Mutating an antibody Fv against the XerD core-binding domain

The target was the core-binding domain of the tyrosine recombinase XerD from Oceanobacillus iheyensis.

Target sequence: MLEYAIEDFFHFLRIERGLSDNTLSSYKRDLTNYLQYMKDHDKTATWDKISRTDIMGFLYMLKDQGKSTATISRHISSIRSFHQFLI

Starting Fv, with heavy (HC) and light (LC) chains each numbered sequentially: VH: EVQLVESGAEVKKPGSSVKVSCKASGDSFESYAISWVRQAPGQGLEWMGGILPVLDVTNYAQKFQGRVTITADESTSTAYMELSSLRSEDTAVYYCARARYYYSSSGRSYYGMFVWGQGTTVTVSS VL: QSALTQPASVSGSLGQSVTISCTGSSSDVANLYSLSWYQQHPGKAPNLMIYDTTRAPGVSNRFSGSKSGNTASLTISGLQAEDEADYYCSSKNINNQRVFGGGTKLTVL

Every structure and binding effect described here was computed rather than measured.

In terms of predicted binding, HC Ala33Pro/LC Asn93Thr left the binder on par with the starting template. HC Ala33 had rested against target Ile87 and LC Asn93 had grazed target Phe12, whereas neither replacement made a lasting contact. Those small contacts seemed dispensable, and the template stayed as it was.

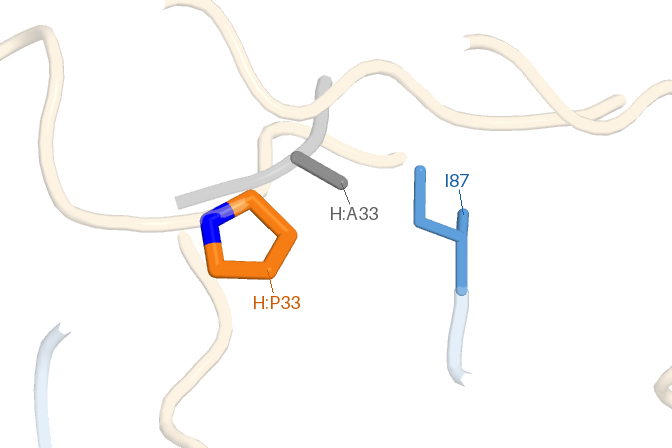
HC Ala33Pro beside target Ile87, with the old side chain gray, the new one orange and the target blue. The close-ups each come from a single predicted structure, whose polar contacts are dashed; the text follows the consensus of the predictions, so the two can differ.

With LC Asn31Met/Lys92Arg in place, the target was predicted to be engaged slightly worse than by the template. The methionine settled against target His11, and the arginine added a hydrogen bond to the backbone of target Leu86. However, HC Ser31 lost packing and a main-chain hydrogen bond around target Lys49 and Ile50, which may have outweighed the gains. The pair was dropped.

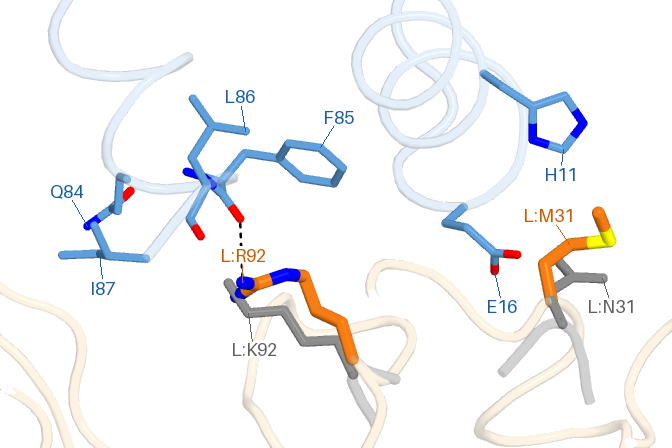
LC Asn31Met/Lys92Arg with target His11, Phe85 and Leu86.

HC Ile51Tyr/Thr58Met produced computed binding equivalent to the template's and was not kept. Tyrosine only brushed target Ile87, as isoleucine had. HC position 58 bonded to target Gln84 through its backbone, which methionine could offer as readily as threonine.

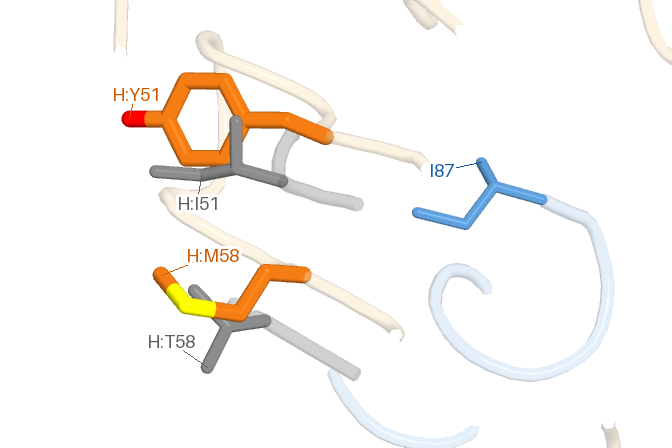
HC Ile51Tyr/Thr58Met with target Ile87.

The sequence containing HC Tyr32His/Tyr111Arg was predicted to bind more tightly and became the template. HC position 32 exchanged target Lys49 for Asp48, a reasonable partner for histidine, while HC position 111 moved from target Ile87 to Phe85 and Leu86. HC Glu30 also gained a salt bridge to target Arg52. This step could not apportion credit between the mutations.

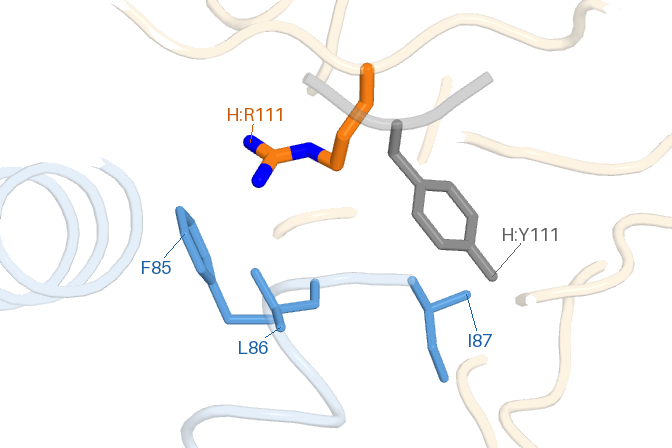
HC Tyr111Arg with target Phe85, Leu86 and Ile87.

Carrying HC Val54Trp/Arg100Asn, the binder was predicted to bind far worse than the template, which was retained. Tryptophan extended the valine's contacts to target Ile50 and His83, and asparagine gave up a glancing contact with target Asp48. Meanwhile HC Glu30 lost its hold on target Ser51 and Arg52. The indole may have crowded that corner, although the asparagine could have shared the blame.

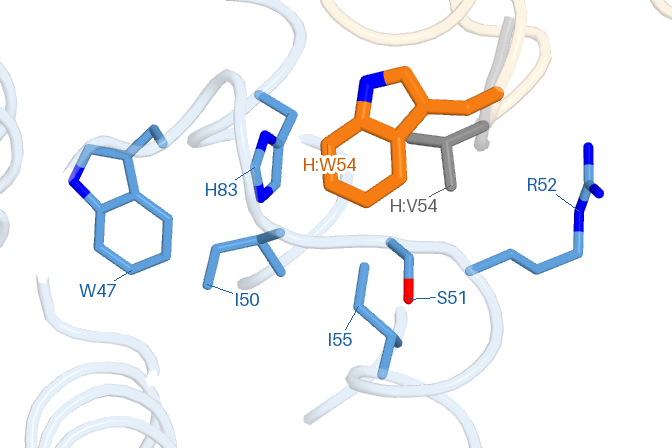
HC Val54Trp with target Ile50, Ser51, Arg52, Ile55 and His83.

With HC Gly107Trp/Arg111Phe included, the binder was expected to underperform the template, and both were discarded. Tryptophan lay against target Tyr4, which glycine had hardly reached. Phenylalanine left target Phe85 and Leu86 for Ile87, the original tyrosine's partner. Either restoring a ring there or losing a flexible glycine from the loop could have been costly.

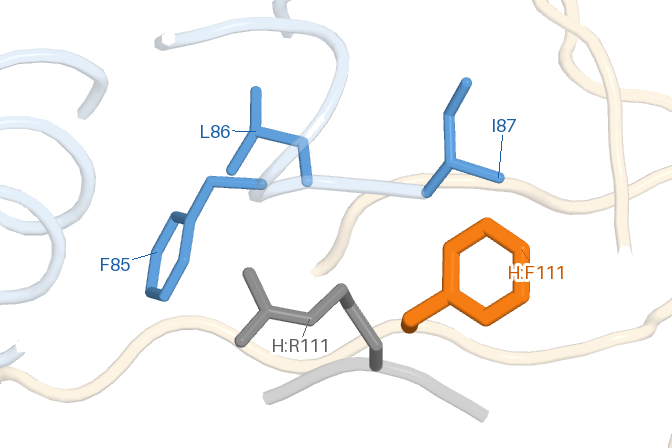
HC Arg111Phe with target Phe85, Leu86 and Ile87.

As for HC Arg111Val alone, predicted binding was on par with the template, so arginine stayed. Valine merely skimmed target Leu86, where arginine had packed against both it and Phe85, while HC Asn59 picked up target Gln84 and Ile87. The positive charge thus appeared inessential, and any earlier benefit at this position may have come from removing the ring.

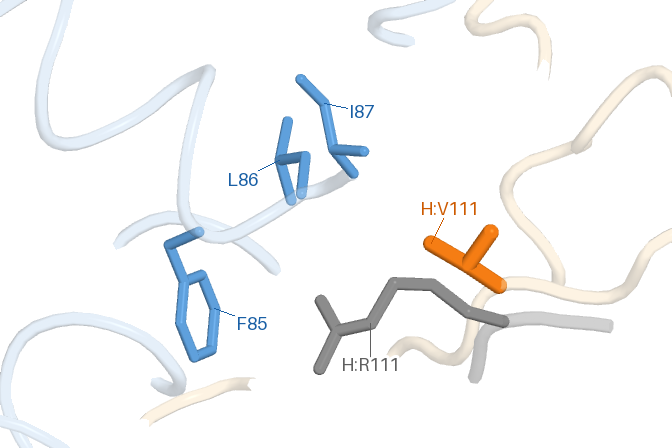
HC Arg111Val with target Phe85, Leu86 and Ile87.

With HC Arg100Gln in place, the modelled binder engaged the target better, and this became the template. Both side chains made only marginal contact with target Asp48, so the local contacts did not explain the gain. Elsewhere, HC Asn59 reached target Ile87 and LC Tyr33 hydrogen-bonded to target Glu16. Perhaps a long, charged side chain with no salt bridge to the target had been a burden on the loop.

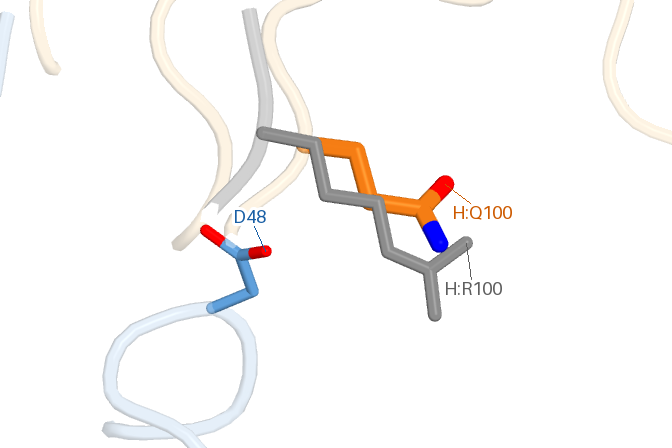
HC Arg100Gln with target Asp48.

HC Asp56Gln/Val57Asp/Gln100Arg produced looser predicted binding than the template and was set aside. HC Asp57 formed a salt bridge with target Arg80 in place of the valine's packing, and HC position 56 remained peripheral. HC Arg111, however, lost a salt bridge to target Asp48. Since this step undid the preceding gain, the new aspartate could not be judged separately.

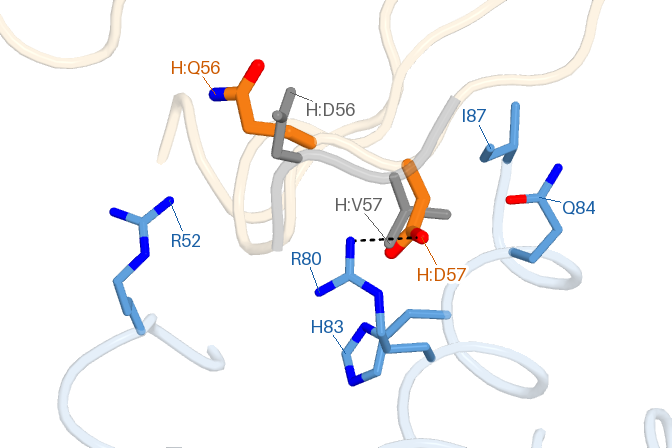
HC Asp56Gln/Val57Asp with target Arg52, Arg80 and Gln84.

The sequence containing HC His32Leu/LC Asn96Ser bound with essentially unchanged computed tightness and was not adopted. Leucine lost the histidine's contact with target Asp48. Serine kept target Phe12 and the hydrogen bond to the Phe85 backbone, but surrendered the asparagine's other contacts. New hydrogen bonds from the HC CDR3 loop to target Met1 and His11 may have compensated.

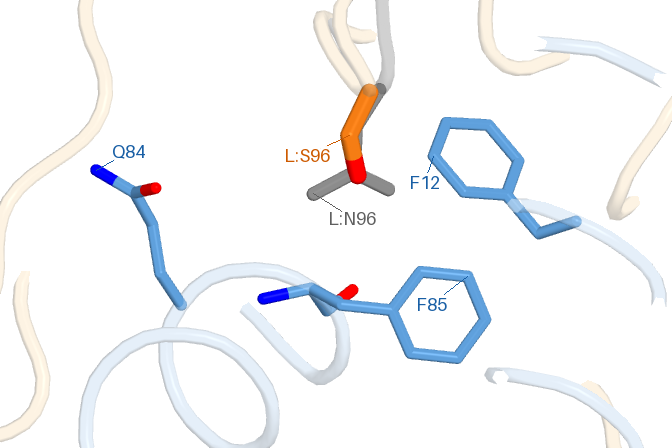
LC Asn96Ser with target Phe12, Gln84 and Phe85.

Carrying HC Gln100Ser/HC Tyr110Gln/LC Asn93Thr, the binder was predicted to bind like the template, which stood. Serine, like glutamine, only grazed target Asp48, HC position 110 made no persistent contact either way, and threonine just reached target Phe12. The tolerance of serine suggested that shedding arginine at HC position 100 had mattered more than acquiring glutamine.

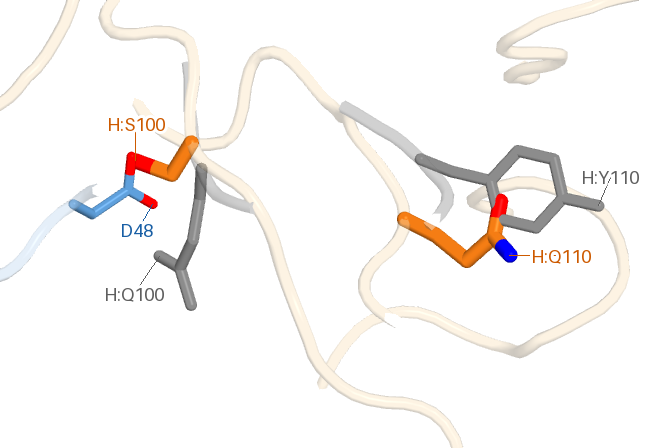
HC Gln100Ser/Tyr110Gln with target Asp48.

Once HC Val54Trp/HC Gly107Met/LC Lys92Arg was included, the binder was expected to fall short of the template, and the set was rejected. The pose shifted, with tryptophan lying against target Trp47 and Asp48 instead of the valine's partners Ser51, Arg52 and Ile55. Methionine met target Tyr4, and arginine lost the lysine's bond to the target Phe85 backbone. Bulk at HC position 54 was again a suspect, but the other positions had also featured in earlier setbacks.

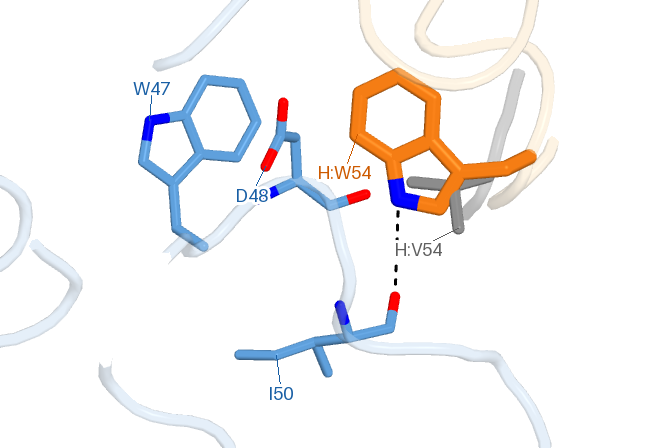
HC Val54Trp with target Trp47, Asp48 and Ile50, the old binder superposed on the new pose.

In terms of predicted binding, HC His32Arg/Val54Tyr/Ser109Tyr made the binder far inferior to the template, and none was kept. HC Arg32 formed a salt bridge with target Asp48 but came close to the like-charged Lys49. HC Tyr109 traded the serine's side-chain hydrogen bond to target Asp8 for broader packing. HC Tyr54 spread onto target Ile50 and, as with tryptophan, HC Glu30 lost contacts with target Ser51 and Arg52, again suggesting crowding.

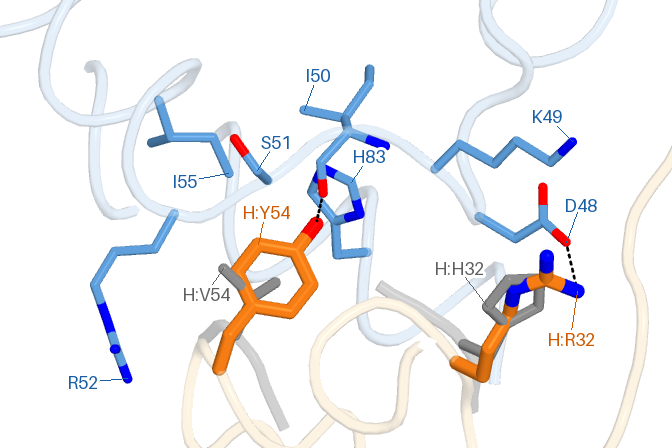
HC His32Arg/Val54Tyr with target Asp48, Lys49, Ile50, Ser51 and Arg52.

With HC Ala99Leu/HC Gly112Ala/LC Ala30Glu in place, the target was predicted to be engaged better, and all three entered the template. Where HC Ala99 had scarcely reached target Asp48, leucine packed against target Ile87, a good aliphatic match. The other two positions had no stable target contact before or after. Leucine was the most visible explanation, though indirect effects such as loop stiffening by HC Ala112 remained possible.

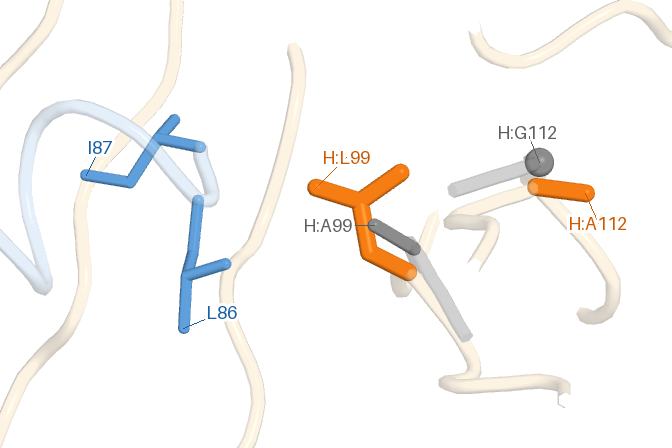
HC Ala99Leu/Gly112Ala with target Leu86 and Ile87.

HC Leu52Thr produced predicted binding equivalent to the template's and was not carried forward. Leucine had sat against target His83 and Ile87, which the shorter threonine only brushed. HC Ser31 regained contacts along target Asp48 to Ile50, possibly offsetting the loss.

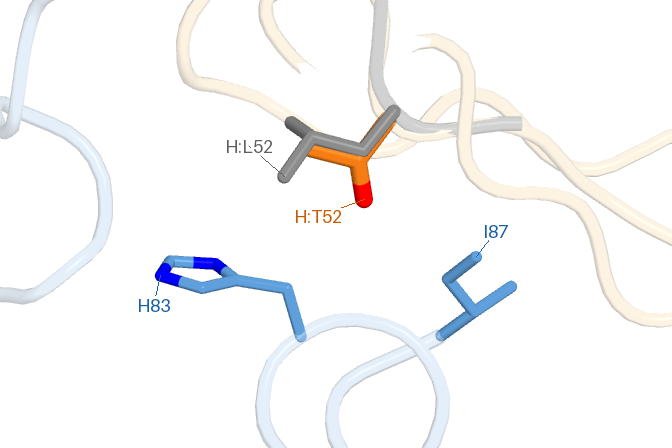
HC Leu52Thr with target His83 and Ile87.

The best design combined HC Tyr32His/Ala99Leu/Arg100Gln/Tyr111Arg/Gly112Ala with LC Ala30Glu. It was predicted to bind far better than the starting Fv, with a confidently modelled interface.

Final sequence: VH: EVQLVESGAEVKKPGSSVKVSCKASGDSFESHAISWVRQAPGQGLEWMGGILPVLDVTNYAQKFQGRVTITADESTSTAYMELSSLRSEDTAVYYCARLQYYYSSSGRSYRAMFVWGQGTTVTVSS VL: QSALTQPASVSGSLGQSVTISCTGSSSDVENLYSLSWYQQHPGKAPNLMIYDTTRAPGVSNRFSGSKSGNTASLTISGLQAEDEADYYCSSKNINNQRVFGGGTKLTVL

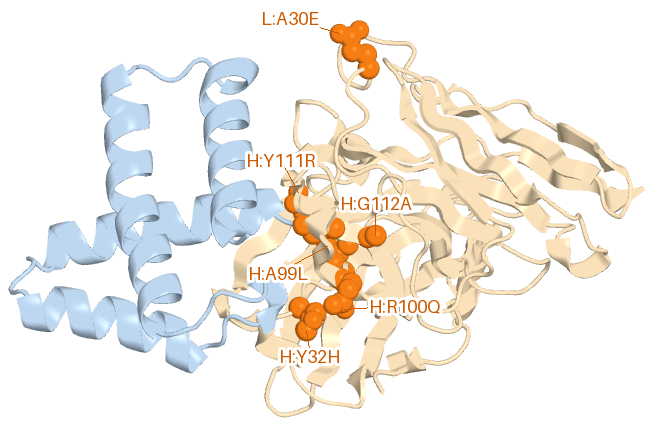
The whole final complex, with the target pale blue, the binder pale orange and the mutated side chains as orange spheres.

Overall, the predictions favored aliphatic side chains of moderate size for packing: HC Val54 and Leu55 at target Ile55, HC Val57 along target Arg80 to Gln84, and HC Leu99 at target Ile87. Around them, complementary charges placed HC Glu30 and Glu74 against target Arg52 and HC Arg108 against target Asp8, although those binder positions were never varied. HC His32 and Tyr101 met target Asp48, HC Ser109 bonded to target Asp8, and HC Tyr103 covered the target's N-terminus. LC Lys92 and Asn96 supplied hydrogen bonds to its C-terminal backbone.

The clearest predicted preference was for a neutral polar residue over arginine at HC position 100. HC position 111 accepted arginine or valine, and HC position 52 leucine or threonine. The predictions argued against aromatics at HC position 54 and, more tentatively, against a ring at HC 111, large replacements for HC Gly107 and arginine at LC 92, all judged only alongside other mutations. Extra contacts from a larger side chain often came at the expense of existing ones, so the predictions favored filling space only where the neighboring interactions largely survived.